Editing a minibinder against the FKBP-type domain of trigger factor

The target is the FKBP-type PPIase domain of trigger factor from Hamiltonella defensa subsp. Acyrthosiphon pisum.

Target sequence: GDRVTFDFTGSVDGEKFEGGTASDFVMNLGEGNMIPGFEEGIVGHKMSEEFNITLTFPDEYHSESLKGKESQFLIHLKKIEKFQLP

Starting binder sequence: SRREELLEMMLENADRLADRYLRERRRRGLRGLSAEELERRVEEILKAVLVLYPYAPEELVRIVRRRIREKLAQ

Predicted structure:
């Protein structure tokens, strides 16, 4: 799948939380390991675009303070790399 | 494979975030980390690596935490 590089800023009820902000984060699309809805929120957006994704942390999430909570992630999509296999 | 691909992505992000932090410190003229600062920063970076991976197994989390600690310590 394609590889994307992005900045993110996550918030719950308008407040940033520890671990919710990063720059130049990389992710391979299509691997199926991410919070449900996240990959779908990126598809269709363009490089250099800023946009919000609303998602809810699952109840099985490893953070007690975040599980079950709805959050807004501001995404700045910086790079999209197409994967070409031999 | 299933978990190896997740681990490799987590480690790549861990390396990128740790290296960025160290470059920022060097740019500001800061050197060395106290043991207390080291552990605080390890956990902060780990949280960022994990934020979007709801099902990261504990064994992988431990590996990534160790990697971050190693990078920040030397």
């Amino acid at each position: 799948g394609d590889r994307v590089t992005f900045d993110f800023t996550g918030s719950v009820d308008g407040e940033k939380f520890e671990g919710g902000t990063a720059s130049d984060f990389v992710m391979n699309l299509g691997e199926g390991n991410m919070i449900p809805g996240f990959e779908e929120g990126i598809v269709g957006h363009k490089m250099s675009e800023e946009f919000n994704i609303t998602l809810t942390f699952p109840d099985e999430y490893h953070s007690e303070s975040l599980k079950g909570k709805e959050s807004q992630f501001l995404i700045h999509l910086k790079k999209i790399e197409k994967f070409q296999l031999p | 494979s299933r978990r190896e691909e997740l681990l490799e992505m987590m480690l790549e992000n861990a390396d990128r975030l740790a290296d960025r932090y160290l470059r920022e410190r060097r740019r500001r003229g800061l050197r060395g980390l106290s043991a207390e600062e080291l552990e605080r920063r390890v956990e902060e970076i780990l949280k960022a690596v994990l934020v979007l991976y709801p099902y990261a197994p504990e064994e992988l989390v431990r590996i990534v935490r160790r990697r971050i600690r190693e990078k920040l310590a030397q």

Every structure and every effect on binding described here comes from computational prediction, and none has been measured.

1. We begin with three edits to the binder: Glu12 to Gln, Lys47 to His and Leu52 to Phe. The result is expected to be a weaker binder than the starting design, our first parent. Glu12 loses its salt bridge to target Arg3, and Lys47 its salt bridge to target Glu18. Phe52 still occupies the pocket lined by target Phe6, Phe8, Phe38 and Phe73, and now reaches Met27 and Leu55 there. The lost charge pairs are a plausible cause, though the larger ring may contribute.

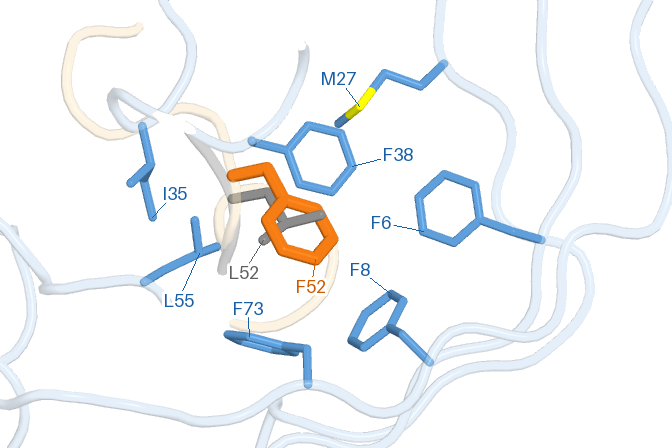
Leu52 to Phe, with the old side chain gray, the new one orange, and target residues including Phe6, Phe8, Phe38 and Phe73 blue. The close-ups each come from a single predicted structure, whose polar contacts are dashed; the description keeps to bonds found in a majority of the models.

2. Back on the parent, we change Arg16 to Ile, Lys47 to Arg and Leu52 to Arg. The predicted effect is strongly negative. The binder can no longer be placed reliably, so we can reason only from the old contacts. Arg16 hydrogen-bonds to the backbone of target Asp24, which isoleucine's side chain cannot do. Leu52 sits among aromatic rings, where burying a charge would probably be costly.

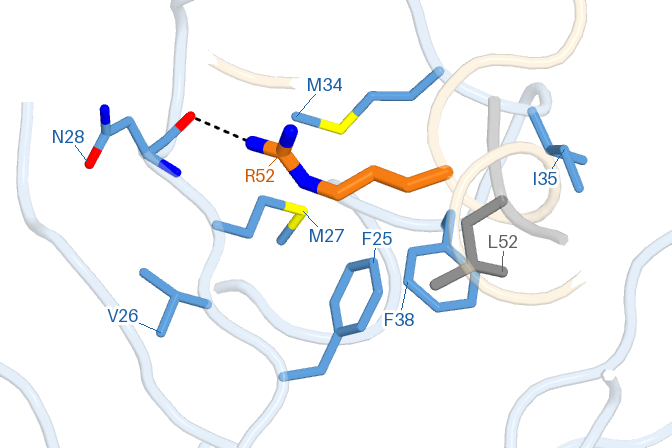
Leu52 to Arg, shown with target residues including Phe25, Met34, Ile35 and Phe38.

3. Next comes Met9 to Ser, in the binder's first helix. It is predicted to be harmless but no improvement, so the parent stays. Methionine rests against target Val26 and Asn28, whereas serine only grazes Asn28. That packing apparently contributes little.

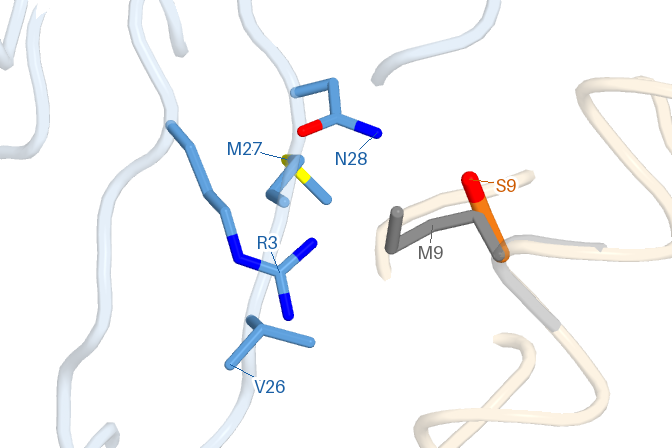
Met9 to Ser beside target Arg3, Val26, Met27 and Asn28.

4. One turn earlier on that helix, Glu5 to Lys has a neutral predicted effect and is not kept. The edit removes a negative charge from beside target Glu31, but the lysine hardly reaches that residue. Relieving this repulsion seems to be worth little on its own.

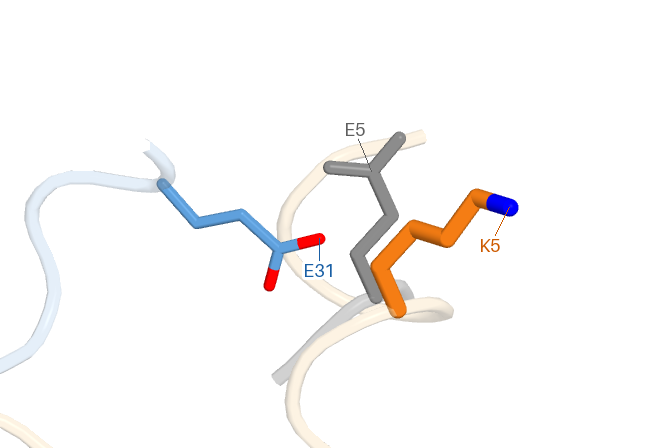
Glu5 to Lys beside target Glu31.

5. This round pairs Met9 to Trp with Asn13 to Met, and the variant is expected to be a much weaker binder. No dependable bound arrangement emerges. In the parent, Asn13 lies against target Phe25 and hydrogen-bonds to the backbone of Val26 on the same strand. Methionine cannot supply that bond, and tryptophan may crowd the strand, but we cannot separate the two effects here.

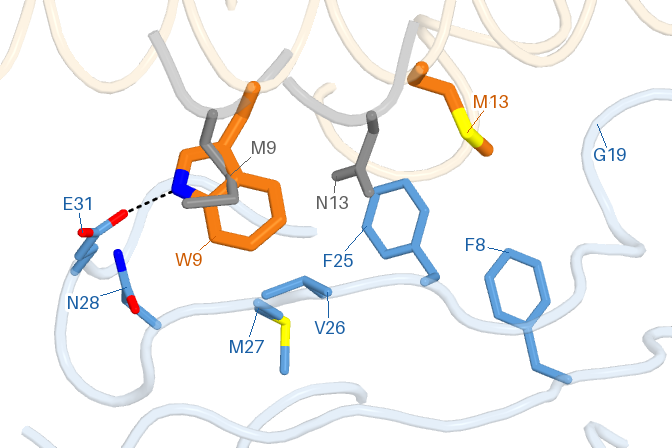
Met9 to Trp and Asn13 to Met, with target residues including Phe25, Val26 and Asn28.

6. In the second helix, Leu50 to Phe is predicted to be helpful, and this design becomes the parent. Both side chains only brush target Tyr61, so their direct contacts do not explain the gain. Elsewhere, binder Met9 and Tyr53 now meet target Met27, and binder Leu52 presses against target Ile35. Perhaps the ring helps the neighbouring loop settle.

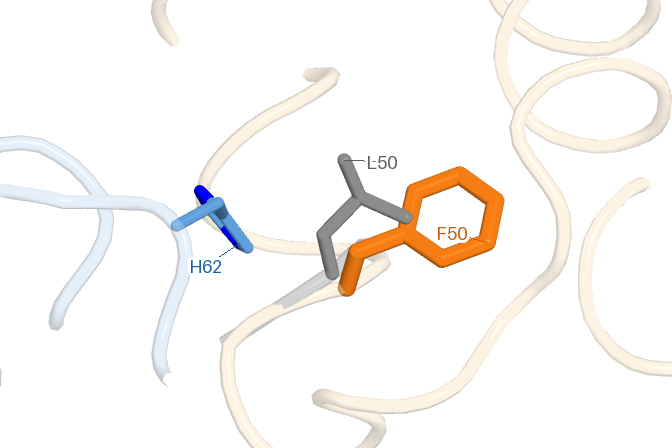
Leu50 to Phe beside target His62.

7. Now we change the binder's own Arg3 to Glu. Predicted binding is essentially unchanged, and we keep the parent. Neither side chain makes lasting contact with the target, which probably explains why a charge reversal is tolerated.

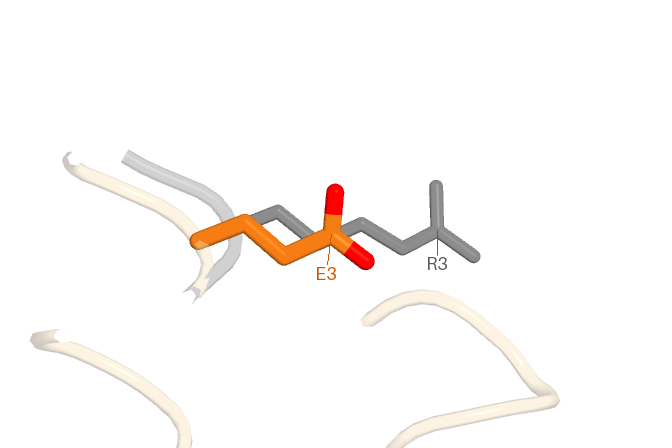
Binder Arg3 to Glu, with no target residue near enough to draw.

8. Two loop edits, Leu52 to Trp and Tyr55 to Trp, are together predicted to be harmful. Trp52 keeps the pocket contacts and adds target Phe25 and Met27, while Trp55 lies against target Pro36 and Pro58 and hydrogen-bonds to Glu60. But binder Val51 loses target Phe17 and Phe57, and binder Tyr53 loses target Phe25. The large rings may win their contacts by displacing their neighbours.

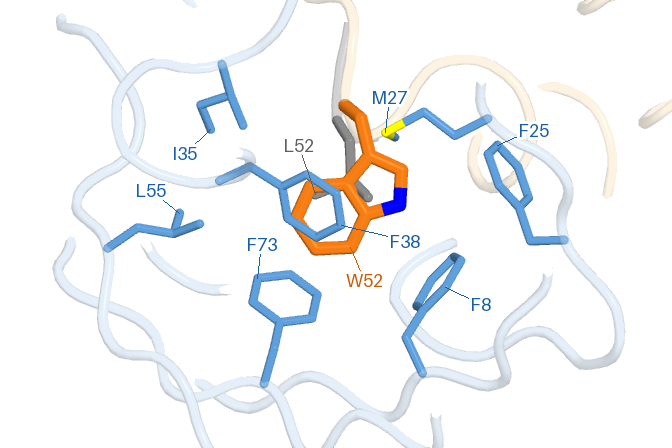
Leu52 to Trp among target residues including Phe8, Phe25, Met27 and Phe38.

9. For Glu44 to Gln with Phe50 to Val, the predicted effect is slightly negative. Gln44 removes a repulsion with target Glu18 but also gives up close packing against it. Val50 only skims target Tyr61 and His62, and binder Met9 slips off target Met27. Either edit could account for the small loss.

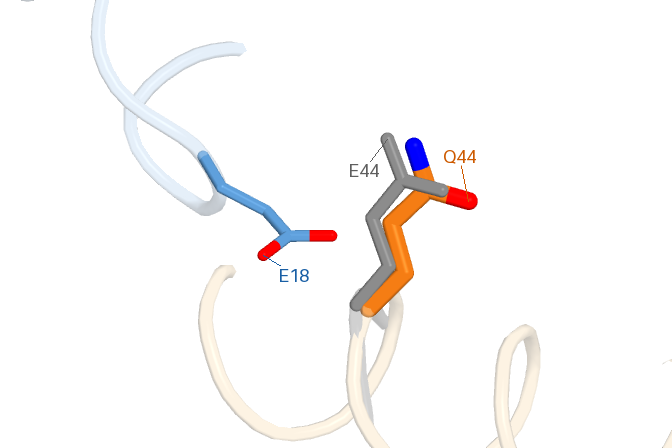
Glu44 to Gln beside target Glu18.

10. Met9 to Thr and Tyr53 to Ser give what is expected to be a slightly stronger binder, and both carry forward. Thr9 trades packing for a hydrogen bond to target Asn28. Ser53 gives up the tyrosine's contacts with target Phe25, Met27, Asn33 and Met34, but binder residues 50 and 53 now make backbone hydrogen bonds to target His62. Binder Pro54 shifts from target Tyr61 toward Asn33 and Met34. A smaller side chain may let the loop reseat, although neither edit is tested alone.

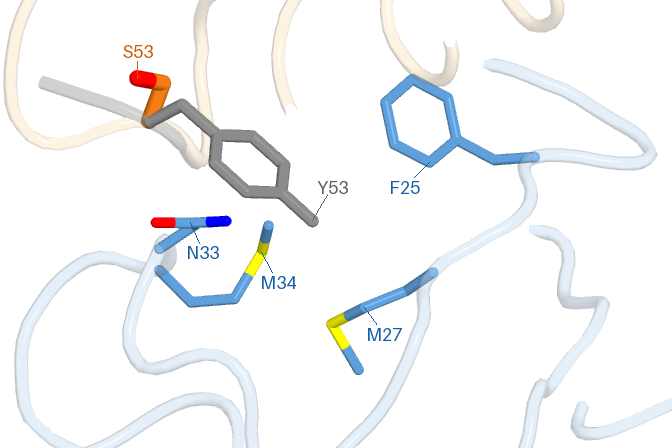
Tyr53 to Ser with target Phe25, Met27, Asn33 and Met34.

11. On this new parent, Leu17 to Gln plus Phe50 to Ile is predicted to be mildly harmful. Gln17 exchanges a nonpolar contact with target Ala22 for a hydrogen bond to the backbone of Ser23. Ile50 keeps the backbone bond to target His62 and adds packing there. Along the first helix, binder Thr9, Arg16 and Arg20 lose contacts, so a disturbed helix may outweigh those gains.

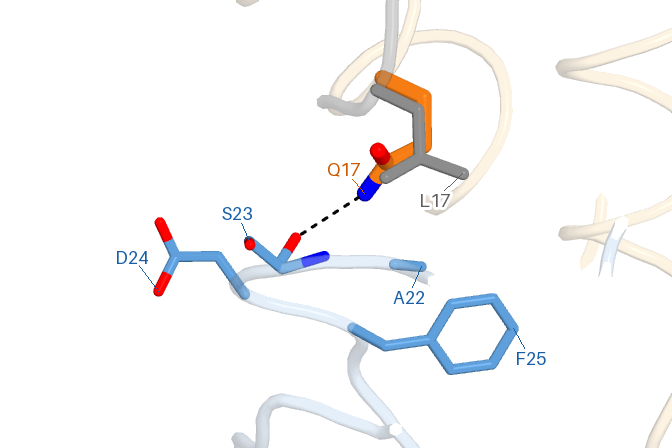
Leu17 to Gln beside target Ala22, Ser23, Asp24 and Phe25.

12. We combine Arg20 to Trp, Glu44 to Ser and Ser53 to Leu, and the predicted effect is negative. Trp20 still touches target Ser23 but cannot keep the salt bridge to Asp24. Ser44 hydrogen-bonds to target Glu18, while binder Lys47 loses its salt bridge to that residue. Leu53 adds contact with target Met34. As in the first round, extra nonpolar contact does not appear to repay lost charge pairs.

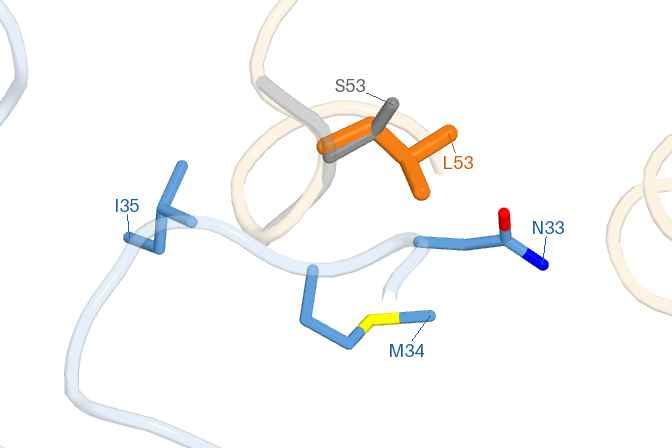
Ser53 to Leu beside target Asn33, Met34 and Ile35.

13. With Phe50 to Asn alone, we expect a weaker binder. The bond to target His62 survives, since it uses the binder's backbone. Farther away, binder Leu6 leaves target Asn33 and Thr9 loses its bond to target Asn28, although binder Arg2 gains a salt bridge to target Glu31. Position 50 seems to prefer a hydrophobic side chain, perhaps because it influences how the whole binder sits.

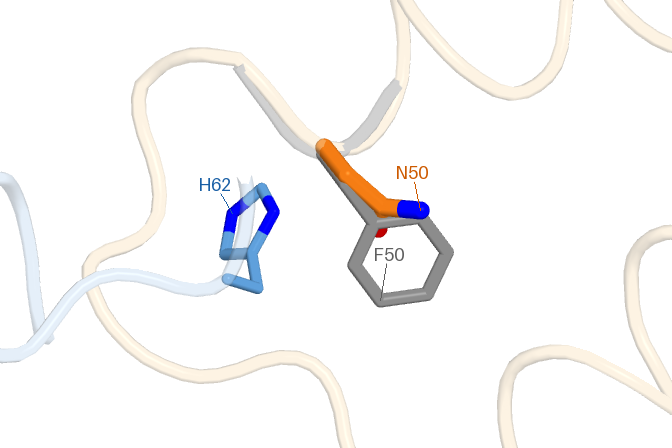
Phe50 to Asn beside target His62.

14. Another single edit, Asn13 to Tyr, is predicted to be very harmful. The ring touches target Phe25 and Met34, but the hydrogen bond to the backbone of target Val26 disappears, and binder Leu6 and Thr9 lose their contacts too. A short amide suits the exposed backbone of a strand, and this result suggests that it anchors the first helix.

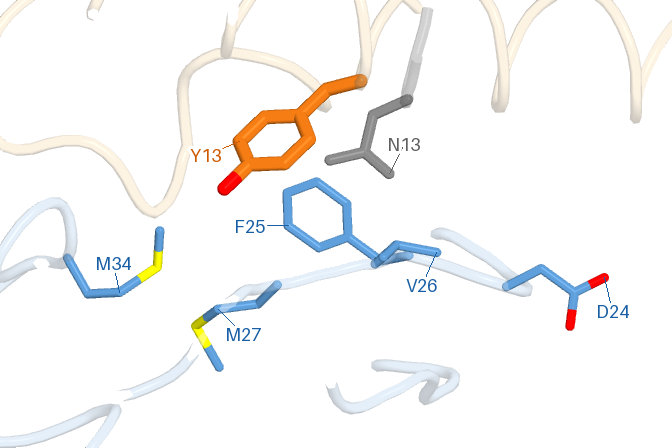
Asn13 to Tyr with target residues including Phe25, Val26 and Met34.

15. This round brings Glu5 to Arg, Phe50 to Ile and Pro54 to Ala. The predicted effect is slightly positive, and all three enter the parent. Arg5 turns the repulsion with target Glu31 into a salt bridge, and Ile50 adds packing against target His62. Ala54 replaces proline's packing with a backbone-to-backbone hydrogen bond to target Asn33, possibly because alanine has the backbone NH that proline lacks. No edit earns the credit alone, and Ile50 also appears in the slight loss of round 11.

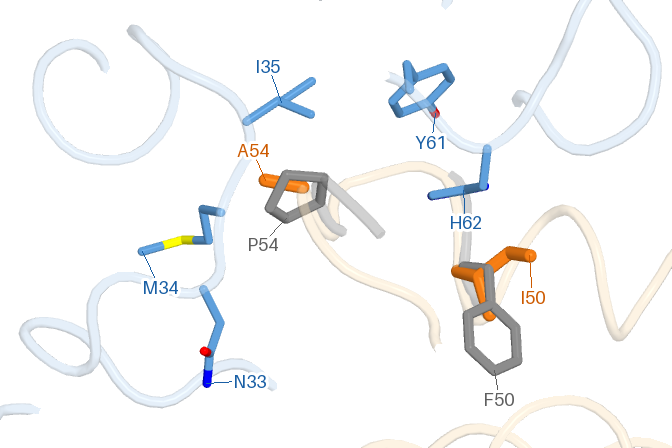
Pro54 to Ala and Phe50 to Ile, with target residues including Asn33, Met34 and His62.

16. Asn13 to Met with Val51 to Ile is expected to give a far weaker binder. Met13 lies against target Phe25 and Val26 without the backbone hydrogen bond, and binder Thr9 and Arg16 lose their bonds along the same stretch. Ile51 exchanges target Phe57 for Gly19. That may matter, but every variant that replaces Asn13 fares very poorly, which points to the missing amide.

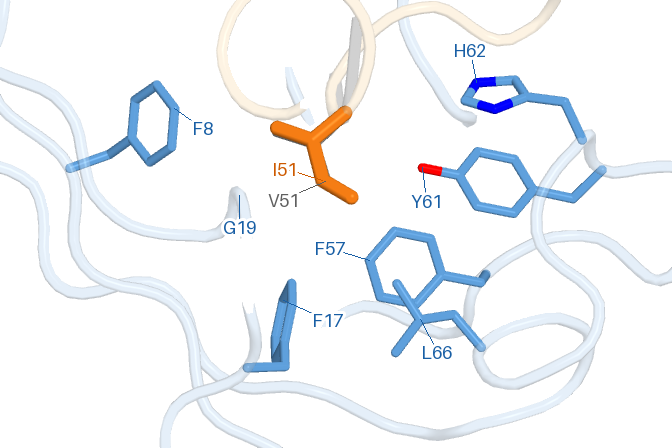
Val51 to Ile among target residues including Phe8, Phe17, Gly19 and Phe57.

17. Next, Arg2 to Ser and Glu12 to Trp are predicted to be harmful as a pair. Ser2 lets go of target Gly32 and Asn33, to which the long arginine hydrogen-bonds. Trp12 leans on target Arg3 but gives up the salt bridge and the contact with target Val26. Both edits remove polar interactions, and either could explain the decline.

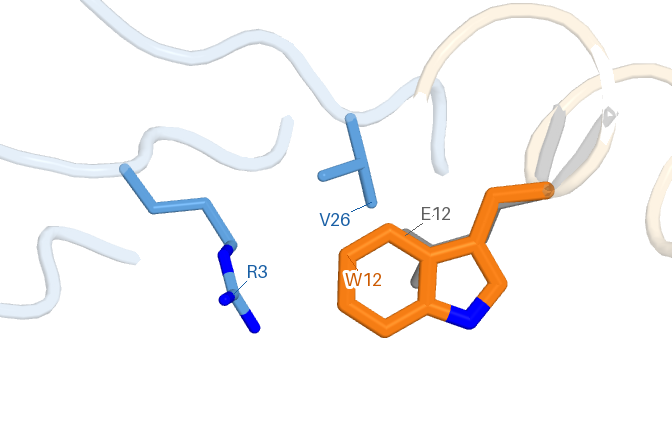
Glu12 to Trp beside target Arg3 and Val26.

18. For Leu17 to Val, the predicted effect is slightly negative, and the parent stands. Leucine rests on target Ala22, while the shorter valine only grazes Ala22, Ser23 and Phe25. Binder Thr9 also loses its bond to target Asn28, though binder Tyr55 gains one to target Asn33. Taken with the glutamine variant, this suggests a modest preference for a nonpolar side chain with leucine's reach.

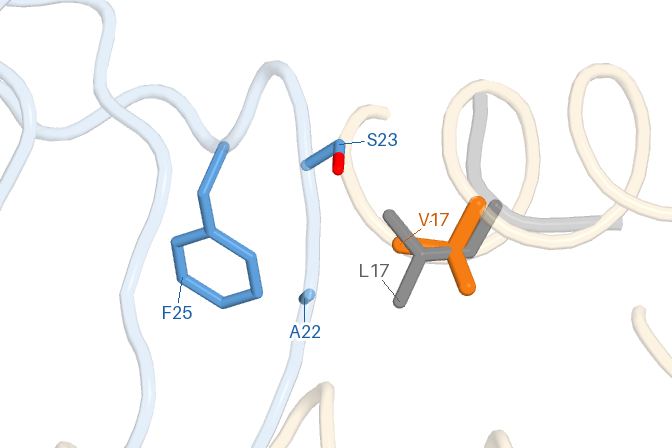
Leu17 to Val beside target Ala22, Ser23 and Phe25.

The best design overall comes from round 15 and is expected to be a much stronger binder than the start. It carries Glu5 to Arg, Met9 to Thr, Leu50 to Ile (by way of Phe), Tyr53 to Ser and Pro54 to Ala.

Final binder sequence: SRRERLLETMLENADRLADRYLRERRRRGLRGLSAEELERRVEEILKAVIVLSAYAPEELVRIVRRRIREKLAQ

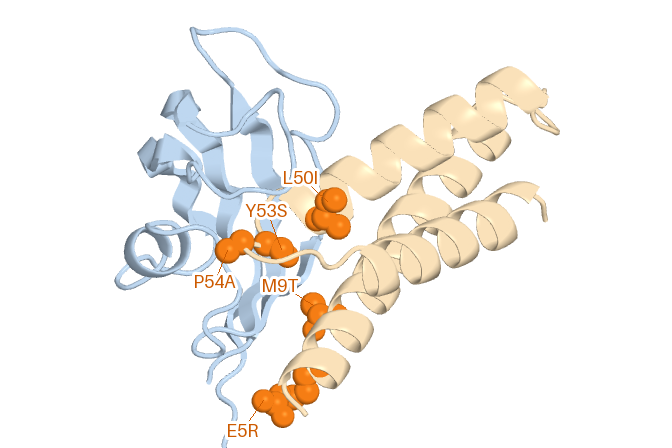
The final complex, with the target pale blue, the binder pale orange, and side chains that differ from the start as orange spheres.

So what does this target want? At its aromatic pocket, the predictions favor moderately sized aliphatic side chains: binder Val51 against target Phe8, Phe17 and Phe57, and binder Leu52 among target Phe6, Phe8, Phe38 and Phe73. Around them, they favor a hydrophobic residue at binder position 50 and, on the evidence of combined edits, small residues at 53 and 54. This stretch makes backbone hydrogen bonds to target Asn33, Ile35, Tyr61 and His62.

Along the first helix, the clearest predicted preference is for Asn13, bonded to the backbone of target Val26, with a milder one for Leu17. Position 9 can be small and polar. The favored design also matches charges, pairing binder Arg5, Glu12, Arg20 and Lys47 with target Glu31, Arg3, Asp24 and Glu18, respectively.

The predictions argue against replacing Asn13 or making position 50 polar. Less directly, because those edits come in groups, they argue against a charge or a large ring at position 52, and against trading salt bridges for bulk.